The target is a bacterial HMA domain-containing protein, with this sequence: MTKVVLSVPAIDCEHCEHAVTTALHPLAGVQSVKVDIEAKLVHLEFDEGQLSLAKVKSVLAEEDYPVESVATFR

The starting binder is a nanobody, numbered sequentially along its chain: QVQLVESGGGLVQAGGSLRLSCAASGRSSNFAIMAWFRQAPGKEREFVAAVVATTITVYADSVKGRFTISRDNAKNTVFLQMNSLKPEDTAVYYCAARRNLRPGDVTEDYYYWGQGTQVTVSS

Co-folded model of the target and the binder:
């Protein structure tokens, strides 16, 4: 299971949190999504066999939540 | 310069518990990530747990549910509570820190490393 934390500066409220989780949860391979609104961070765990980080970034960018930076934990 | 100092390692029987501490000395209270890694003899160093900012915790699958990471930002200290220890948890445990969230491999992104503390779990 791949574990990442994404910096997403556009997050500023509970509506943003809901939009991000709604965009990511349906993607095949997503195990969990958690948003820290104050820190503007998304904690994502997913199966890299089903979903790429590039696809995650693309989906968020399409929703106007571009990823600024990524930490990968392996 | 920043120094990371681990403590709390030792010998414990399987099923037991240990609490590791890591204190950062100096003026550095702005670490974006503080983390624990471990290395068993003959194996590559592996990720154990991290705190990102103050609220996000990340765990390796092998320790999830048994280990808890926490952080005291007032003292720039990170803790690892290790419960239900198994012989396969035997390793040198390293504290690591980095100042910023940046693209790349997490191991390559850590600029500060402790000297390590030995944890030995006997059966």

Everything said here about structure and binding comes from computed predictions, not from measurements.

We begin with p.Leu101Met in the binder's CDR3, where the leucine's backbone forms a hydrogen bond to target Ser69. Here's what the mutation is predicted to do to this binder: it raises affinity, making this mutant the current lead. The methionine gives up that bond and rests against target Ser69 and Val70. Meanwhile, binder Phe47 gains a backbone hydrogen bond with target Arg74, and binder Pro103 eases away from Ser69. An unbranched, flexible side chain may settle more easily along this strand.

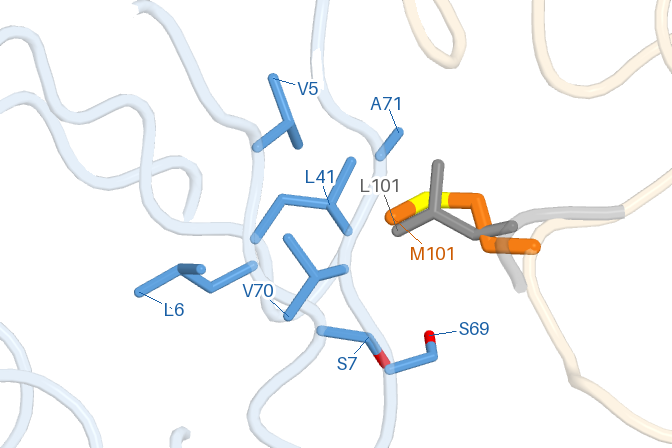
Here is p.Leu101Met near target Ser69 and Val70, with the old side chain gray, the new one orange and target residues blue. The close-ups each come from a single predicted structure, whose polar contacts are dashed; the description keeps to bonds found in a majority of the models.

Next, p.Ile33Glu in CDR1 comes with p.Val52Tyr in CDR2. Both original residues lie against target Phe73, and Val52 also meets target Val5. This mutant's affinity is estimated to be far lower than the current lead's. No reliable binding arrangement emerges. A charge beside an aromatic ring and extra bulk in a snug hydrophobic spot could each be responsible.

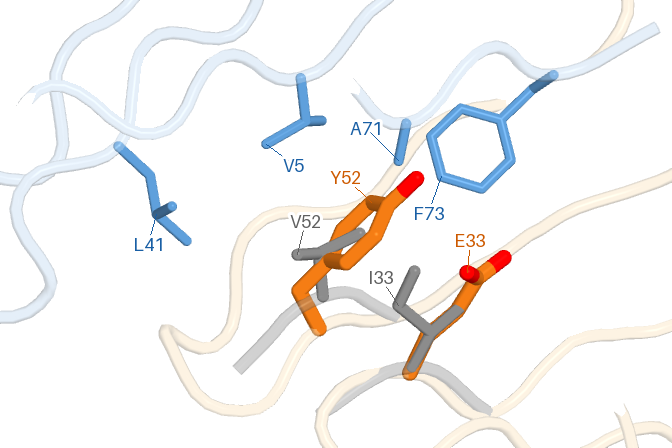
The p.Ile33Glu and p.Val52Tyr mutant is laid onto the earlier pose, near target Val5 and Phe73.

Now take p.Ile33Val with p.Met101Arg, replacing the binder's isoleucine on target Phe73 and its methionine along target Ser69 and Val70. After these mutations, the binder is predicted to hold on much more loosely than the current lead does. Its position on the target is uncertain. Valine may cover less of the ring, and arginine may be too polar for its surroundings, but we can't separate the two.

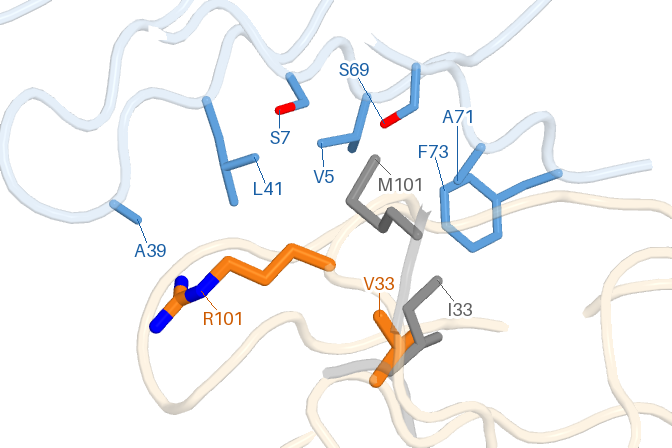
The p.Ile33Val and p.Met101Arg mutant is laid onto the earlier pose, near target Val5, Ser69 and Phe73.

Within CDR3, we pair p.Arg102Tyr with p.Tyr111Phe. The arginine only grazes target Ser69, and the tyrosine only grazes target Phe73. Predicted recognition of the target is far poorer than in the current lead. The new Tyr102 brushes target Ser69 and Val70, while Phe111 makes no lasting contact. Such small contact changes don't explain so large a loss.

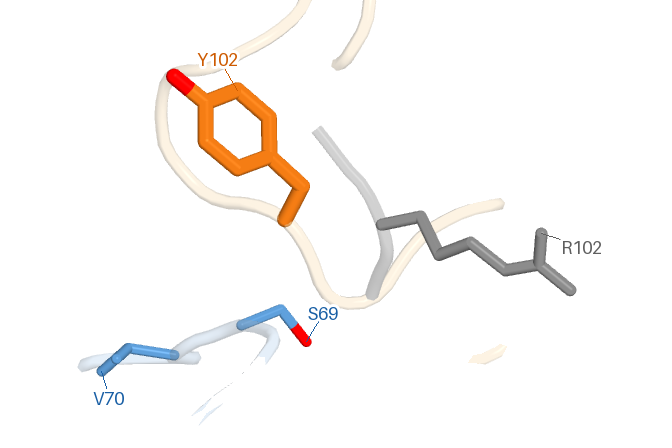
This view shows p.Arg102Tyr beside target Ser69 and Val70.

The next mutant combines p.Ala53Val in CDR2 with p.Tyr111His. The alanine lightly touches target Ala39 and Leu41, and the tyrosine is at the fringe of target Phe73. The computed effect on binding is unfavorable relative to the current lead. Val53 does press against Leu41, but His111 has no steady partner, and binder Phe47 loses its backbone bond to target Arg74. Those losses may outweigh both the added packing and an eased repulsion between binder Asp61 and target Glu45.

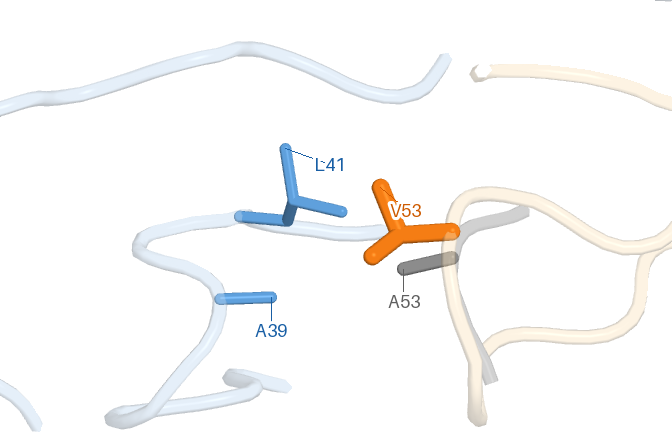
Here p.Ala53Val appears with target Ala39 and Leu41.

Staying in CDR2, consider p.Ala53Pro with p.Thr55Glu. Ala53 skims target Ala39 and Leu41, while Thr55 hydrogen-bonds to target Asp36. Here's what the pair is predicted to do: it lowers affinity sharply from that of the current lead. The complex can't be modelled with confidence. Glutamate would put a negative charge next to Asp36, and proline could distort the loop.

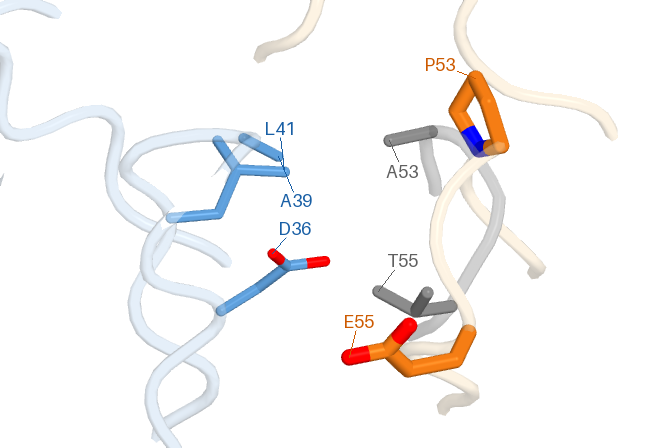
The p.Ala53Pro and p.Thr55Glu mutant is laid onto the earlier pose, near target Asp36, Ala39 and Leu41.

We turn to p.Val52Phe with p.Met101Ile. The binder's valine nestles between target Val5 and Phe73, and its methionine lies along target Ser69 and Val70. Affinity is estimated to be far below that of the current lead. Again, no dependable pose appears. Both replacements are hydrophobic, so shape is the likelier problem: either a ring too large for position 52 or an awkward branch at 101.

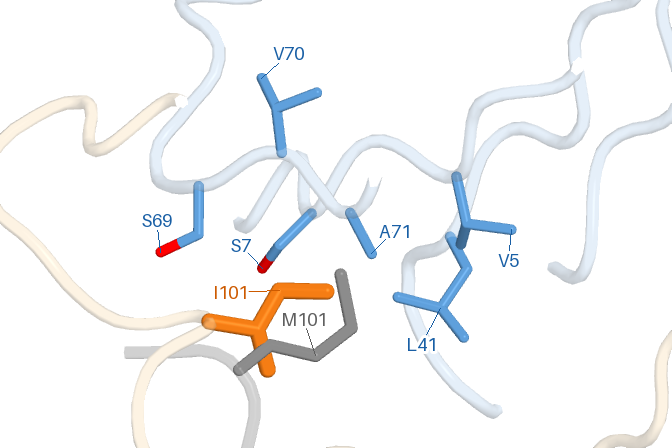
This close-up shows p.Met101Ile near target Val5, Leu41, Ser69 and Val70.

Now p.Thr55His joins p.Arg102Phe, replacing the binder's hydrogen-bond partner for target Asp36 and the arginine that skims target Ser69. With these mutations, the modelled grip is much looser than the current lead's. The binder shifts, His55 only brushes Asp36, and Phe102 lands on target Leu41. Binder Asp105 gains hydrogen bonds to the backbone of target Thr72 and Arg74 and leans on Phe73, while binder Phe47 loses its bond to Arg74. The new contacts apparently don't make up for the disturbed fit.

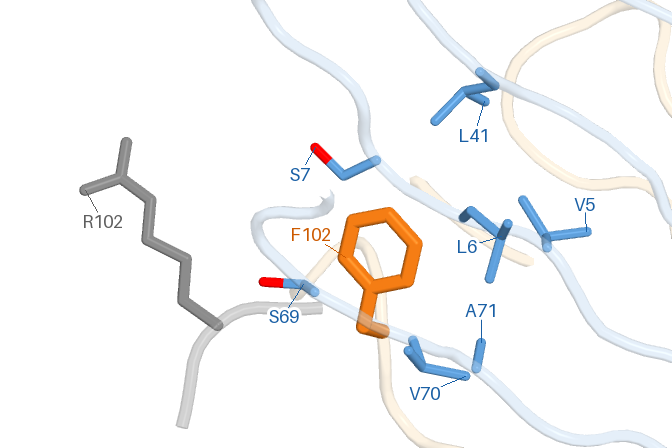
For p.Arg102Phe, the old binder is laid onto the new pose, near target Leu41, Ser69 and Val70.

Next comes p.Val58Tyr in CDR2 with p.Tyr111Leu. The valine sits among target Lys3, His43 and Phe73, whereas the tyrosine hardly reaches Phe73. In this mutant, computed recognition is far poorer than in the current lead. There is no trustworthy pose to inspect. Position 58 is hemmed in, so a tyrosine may not fit, though the leucine could contribute too.

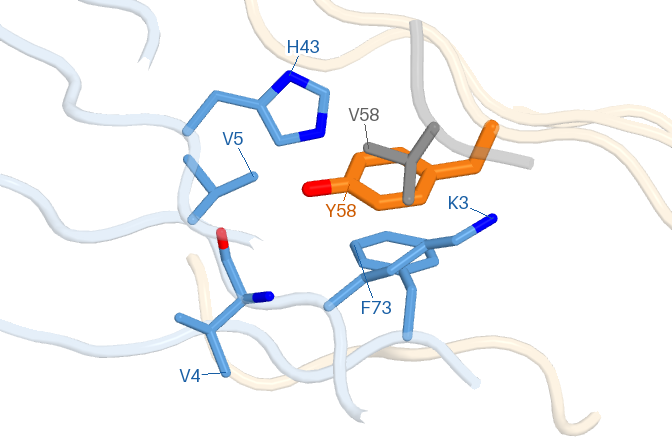
Here p.Val58Tyr is drawn with target Lys3, His43 and Phe73.

Another mutant pairs p.Val58Tyr with p.Thr57Asn. The binder's Thr57 makes glancing contact with target His43, next to where Val58 meets Lys3, His43 and Phe73. The predicted effect on binding is strongly unfavorable compared with the current lead. The binder again finds no convincing placement. This mutant shares Tyr58 with the previous one, which strengthens the suspicion of crowding.

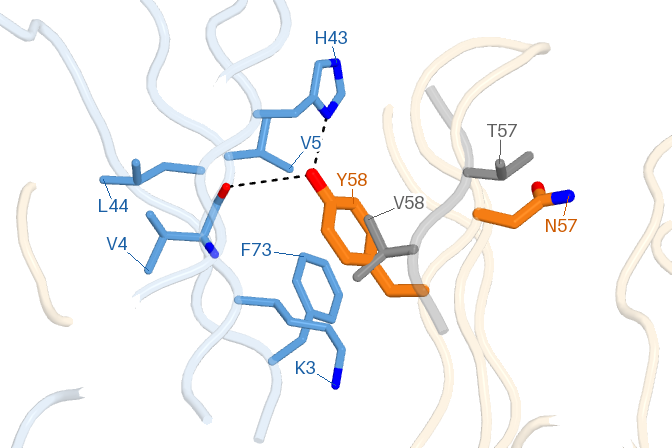
This view shows p.Thr57Asn and p.Val58Tyr near target Lys3, Val5, His43 and Phe73.

Back in CDR3, we have p.Asn100Asp with p.Met101Leu. The asparagine has no regular contact with the target, and the methionine rests on target Ser69 and Val70. Here's what these mutations do in the prediction: they lower affinity relative to the current lead. Asp100 also stays clear of the target, while Leu101 now meets target Ser7 and Ala71. Undoing the earlier methionine gain may account for this, but the added charge could matter as well.

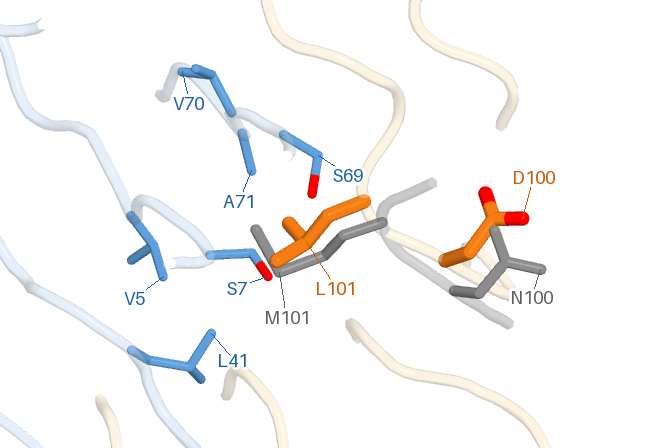
Here are p.Asn100Asp and p.Met101Leu, with target Ser7, Ser69, Val70 and Ala71.

Now a single mutation, p.Tyr110Ala, removes a CDR3 ring that has no sustained contact with the target. The mutant's estimated affinity is lower than the current lead's. Alanine makes no steady contact either, so the interface offers no direct explanation. Perhaps the tyrosine helps support the loop's shape.

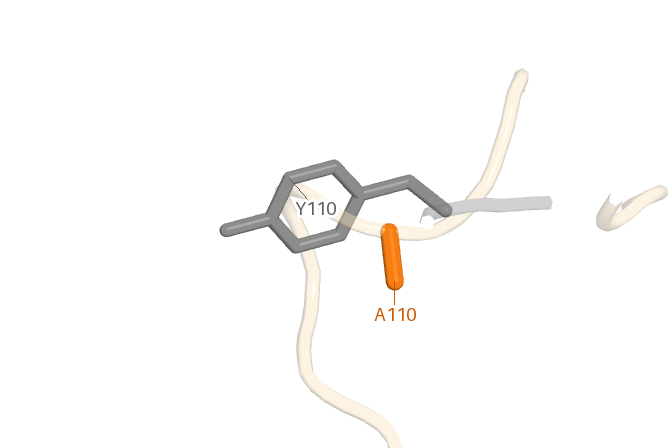
This close-up shows p.Tyr110Ala, with no target residue near enough to draw.

Let's look at p.Val52Tyr by itself, replacing the binder's valine against target Val5 and Phe73. After this mutation, the binder is expected to hold on far more loosely than the current lead does. No credible pose is found, and this time we can assign the effect to one mutation. Together with the phenylalanine mutant, it suggests that position 52 has no room for an aromatic ring.

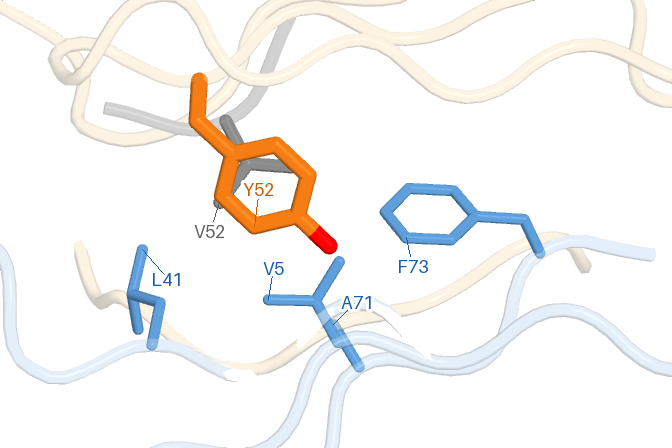
The p.Val52Tyr mutant is laid onto the earlier pose, near target Val5, Leu41, Ala71 and Phe73.

Then p.Val52Tyr is combined with p.Thr57Ser, changing both the valine on target Val5 and Phe73 and the threonine that brushes target His43. Predicted recognition is much poorer than in the current lead. The pose remains unresolved. Tyr52 does this alone, so we learn only that serine at 57 doesn't rescue it.

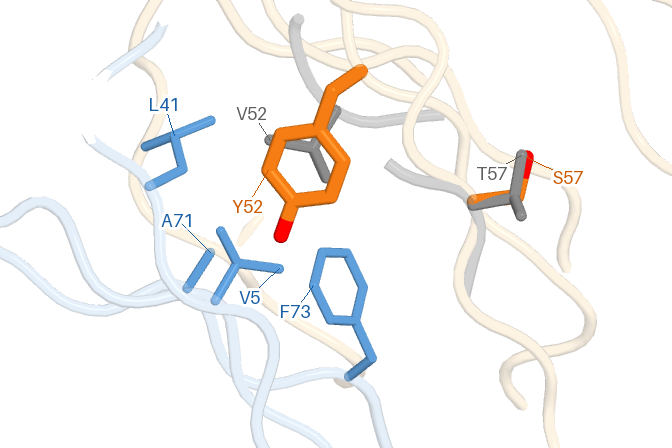
The p.Val52Tyr and p.Thr57Ser mutant is laid onto the earlier pose, near target Val5 and Phe73.

Consider p.Ile33Asp with p.Val58Tyr. Both original binder residues touch target Phe73, and Val58 also reaches target Lys3 and His43. Against the current lead, the modelled effect on binding is severely unfavorable. No well-defined complex results. Aspartate is a poor match for a phenylalanine ring, and Tyr58 is again suspect, although neither is tested alone.

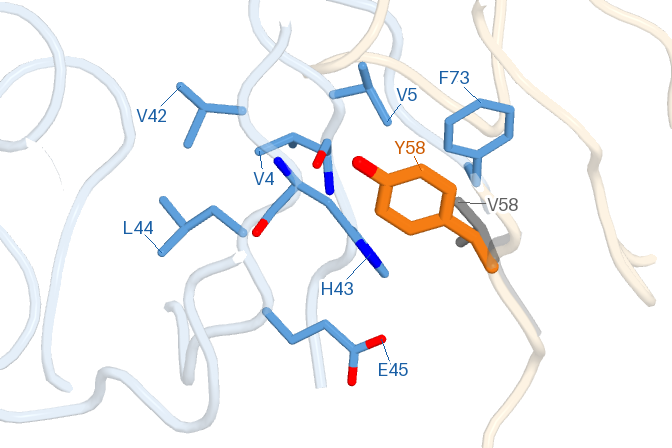
This view shows p.Val58Tyr near target Val5, His43 and Phe73, with the mutant laid onto the earlier pose.

In CDR3, p.Arg98Leu now comes with p.Pro103Asp. The arginine makes no persistent target contact, and the proline just brushes target Ser69. Here's what the pair is predicted to do: it raises affinity, and this mutant becomes the current lead, keeping Met101. Leu98 stays off the target and Asp103 still only brushes Ser69, so their contacts don't explain the gain. Removing proline's backbone constraint or changing the loop's charge might help CDR3 settle, but neither mutation can take the credit alone.

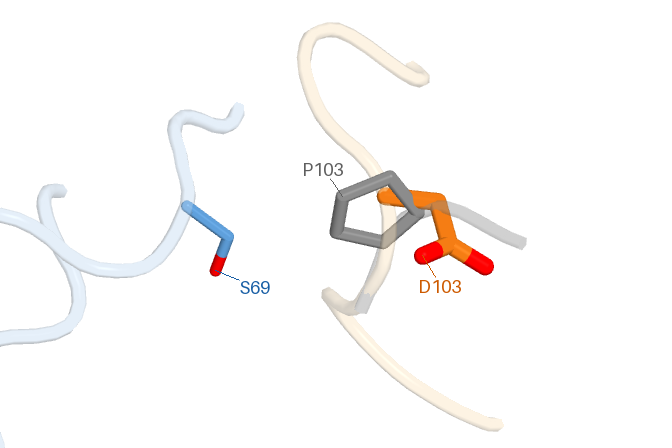
Here p.Pro103Asp is shown beside target Ser69.

On that background, we try p.Thr55Ser with p.Met101Leu. The binder's threonine hydrogen-bonds to target Asp36, and its methionine now lies against target Val5, Leu41 and Ala71. Affinity is estimated to be higher than the current lead's, so both mutations carry forward. Ser55 keeps the bond to Asp36, and Leu101 rests on Leu41. Binder Asp103 gains a hydrogen bond to the backbone of target Val70, binder Gly104 bonds backbone to backbone with target Thr72, and binder Asp105 meets target Arg74. Binder Ala50 loses touch with target Phe73.

The likely benefit is a closer fit of CDR3 along the target's strand. Methionine was favored at 101 earlier, so either the preference depends on the surrounding loop or Ser55 supplies the gain.

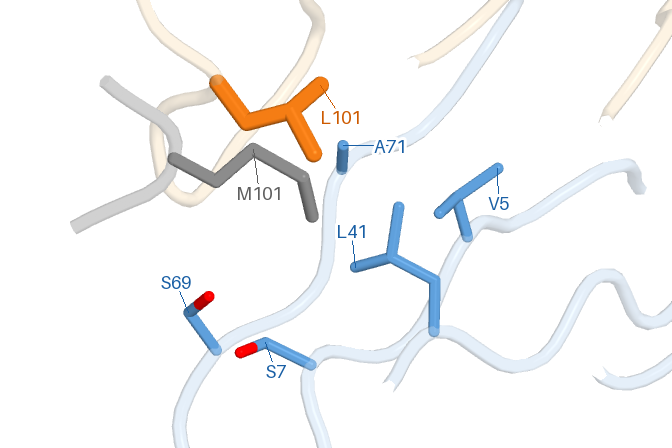
This close-up shows p.Met101Leu near target Val5, Leu41 and Ala71.

Next, p.Glu108Asp shortens an acidic CDR3 side chain that has no stable contact with the target. After this mutation, the predicted hold is looser than the current lead's. Asp108 likewise stays off the target, and binder Ala50 regains contact with target Phe73. The contacts don't account for the loss, which may arise within the loop.

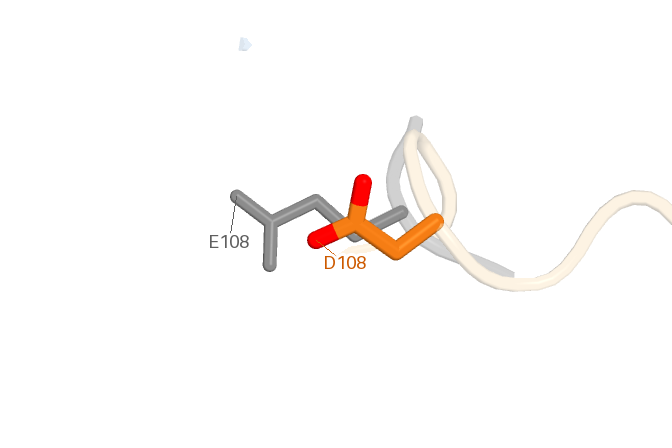
Here is p.Glu108Asp, with no target residue close enough to draw.

The best design overall therefore carries p.Thr55Ser, p.Arg98Leu and p.Pro103Asp, with position 101 back at its original leucine. It has a confidently modelled interface and is predicted to bind far better than the starting nanobody.

Its sequence is: QVQLVESGGGLVQAGGSLRLSCAASGRSSNFAIMAWFRQAPGKEREFVAAVVATSITVYADSVKGRFTISRDNAKNTVFLQMNSLKPEDTAVYYCAALRNLRDGDVTEDYYYWGQGTQVTVSS

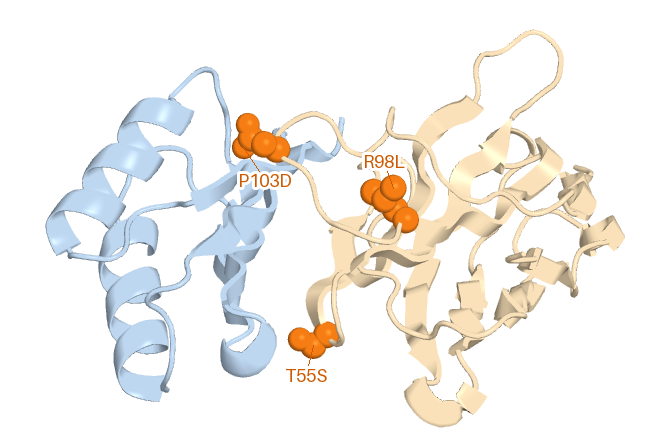
The whole final complex shows the target in pale blue, the binder in pale orange and the side chains that differ from the start as orange spheres.

So what does this target want from a binder? The predictions favor a close, largely hydrophobic cradle for target Phe73, supplied here by binder Ile33, Phe47, Val52, Val58, Val106 and Thr107. Binder Ile56 extends that cover across target Val5, Asp36, Leu41 and His43. At the margins, they favor a small hydroxyl side chain at binder position 55 for target Asp36, and retain salt bridges from binder Asp61 to target Lys3 and from binder Lys64 to target Glu45.

They also favor a CDR3 that runs along the target's strand, with binder Asp103, Gly104 and Val106 hydrogen-bonding to the backbone at target Val70 and Thr72. Position 101 suits leucine or methionine, depending on context.

The clearest thing to avoid is an aromatic ring at binder position 52. Tyrosine at 58, acids at 33, glutamate or histidine at 55, rings at 102 and replacements for Tyr111 also look unpromising, though each appears only alongside another mutation. And the predictions favor keeping binder Tyr110 and Glu108, a reminder that a residue can matter without steadily touching the target.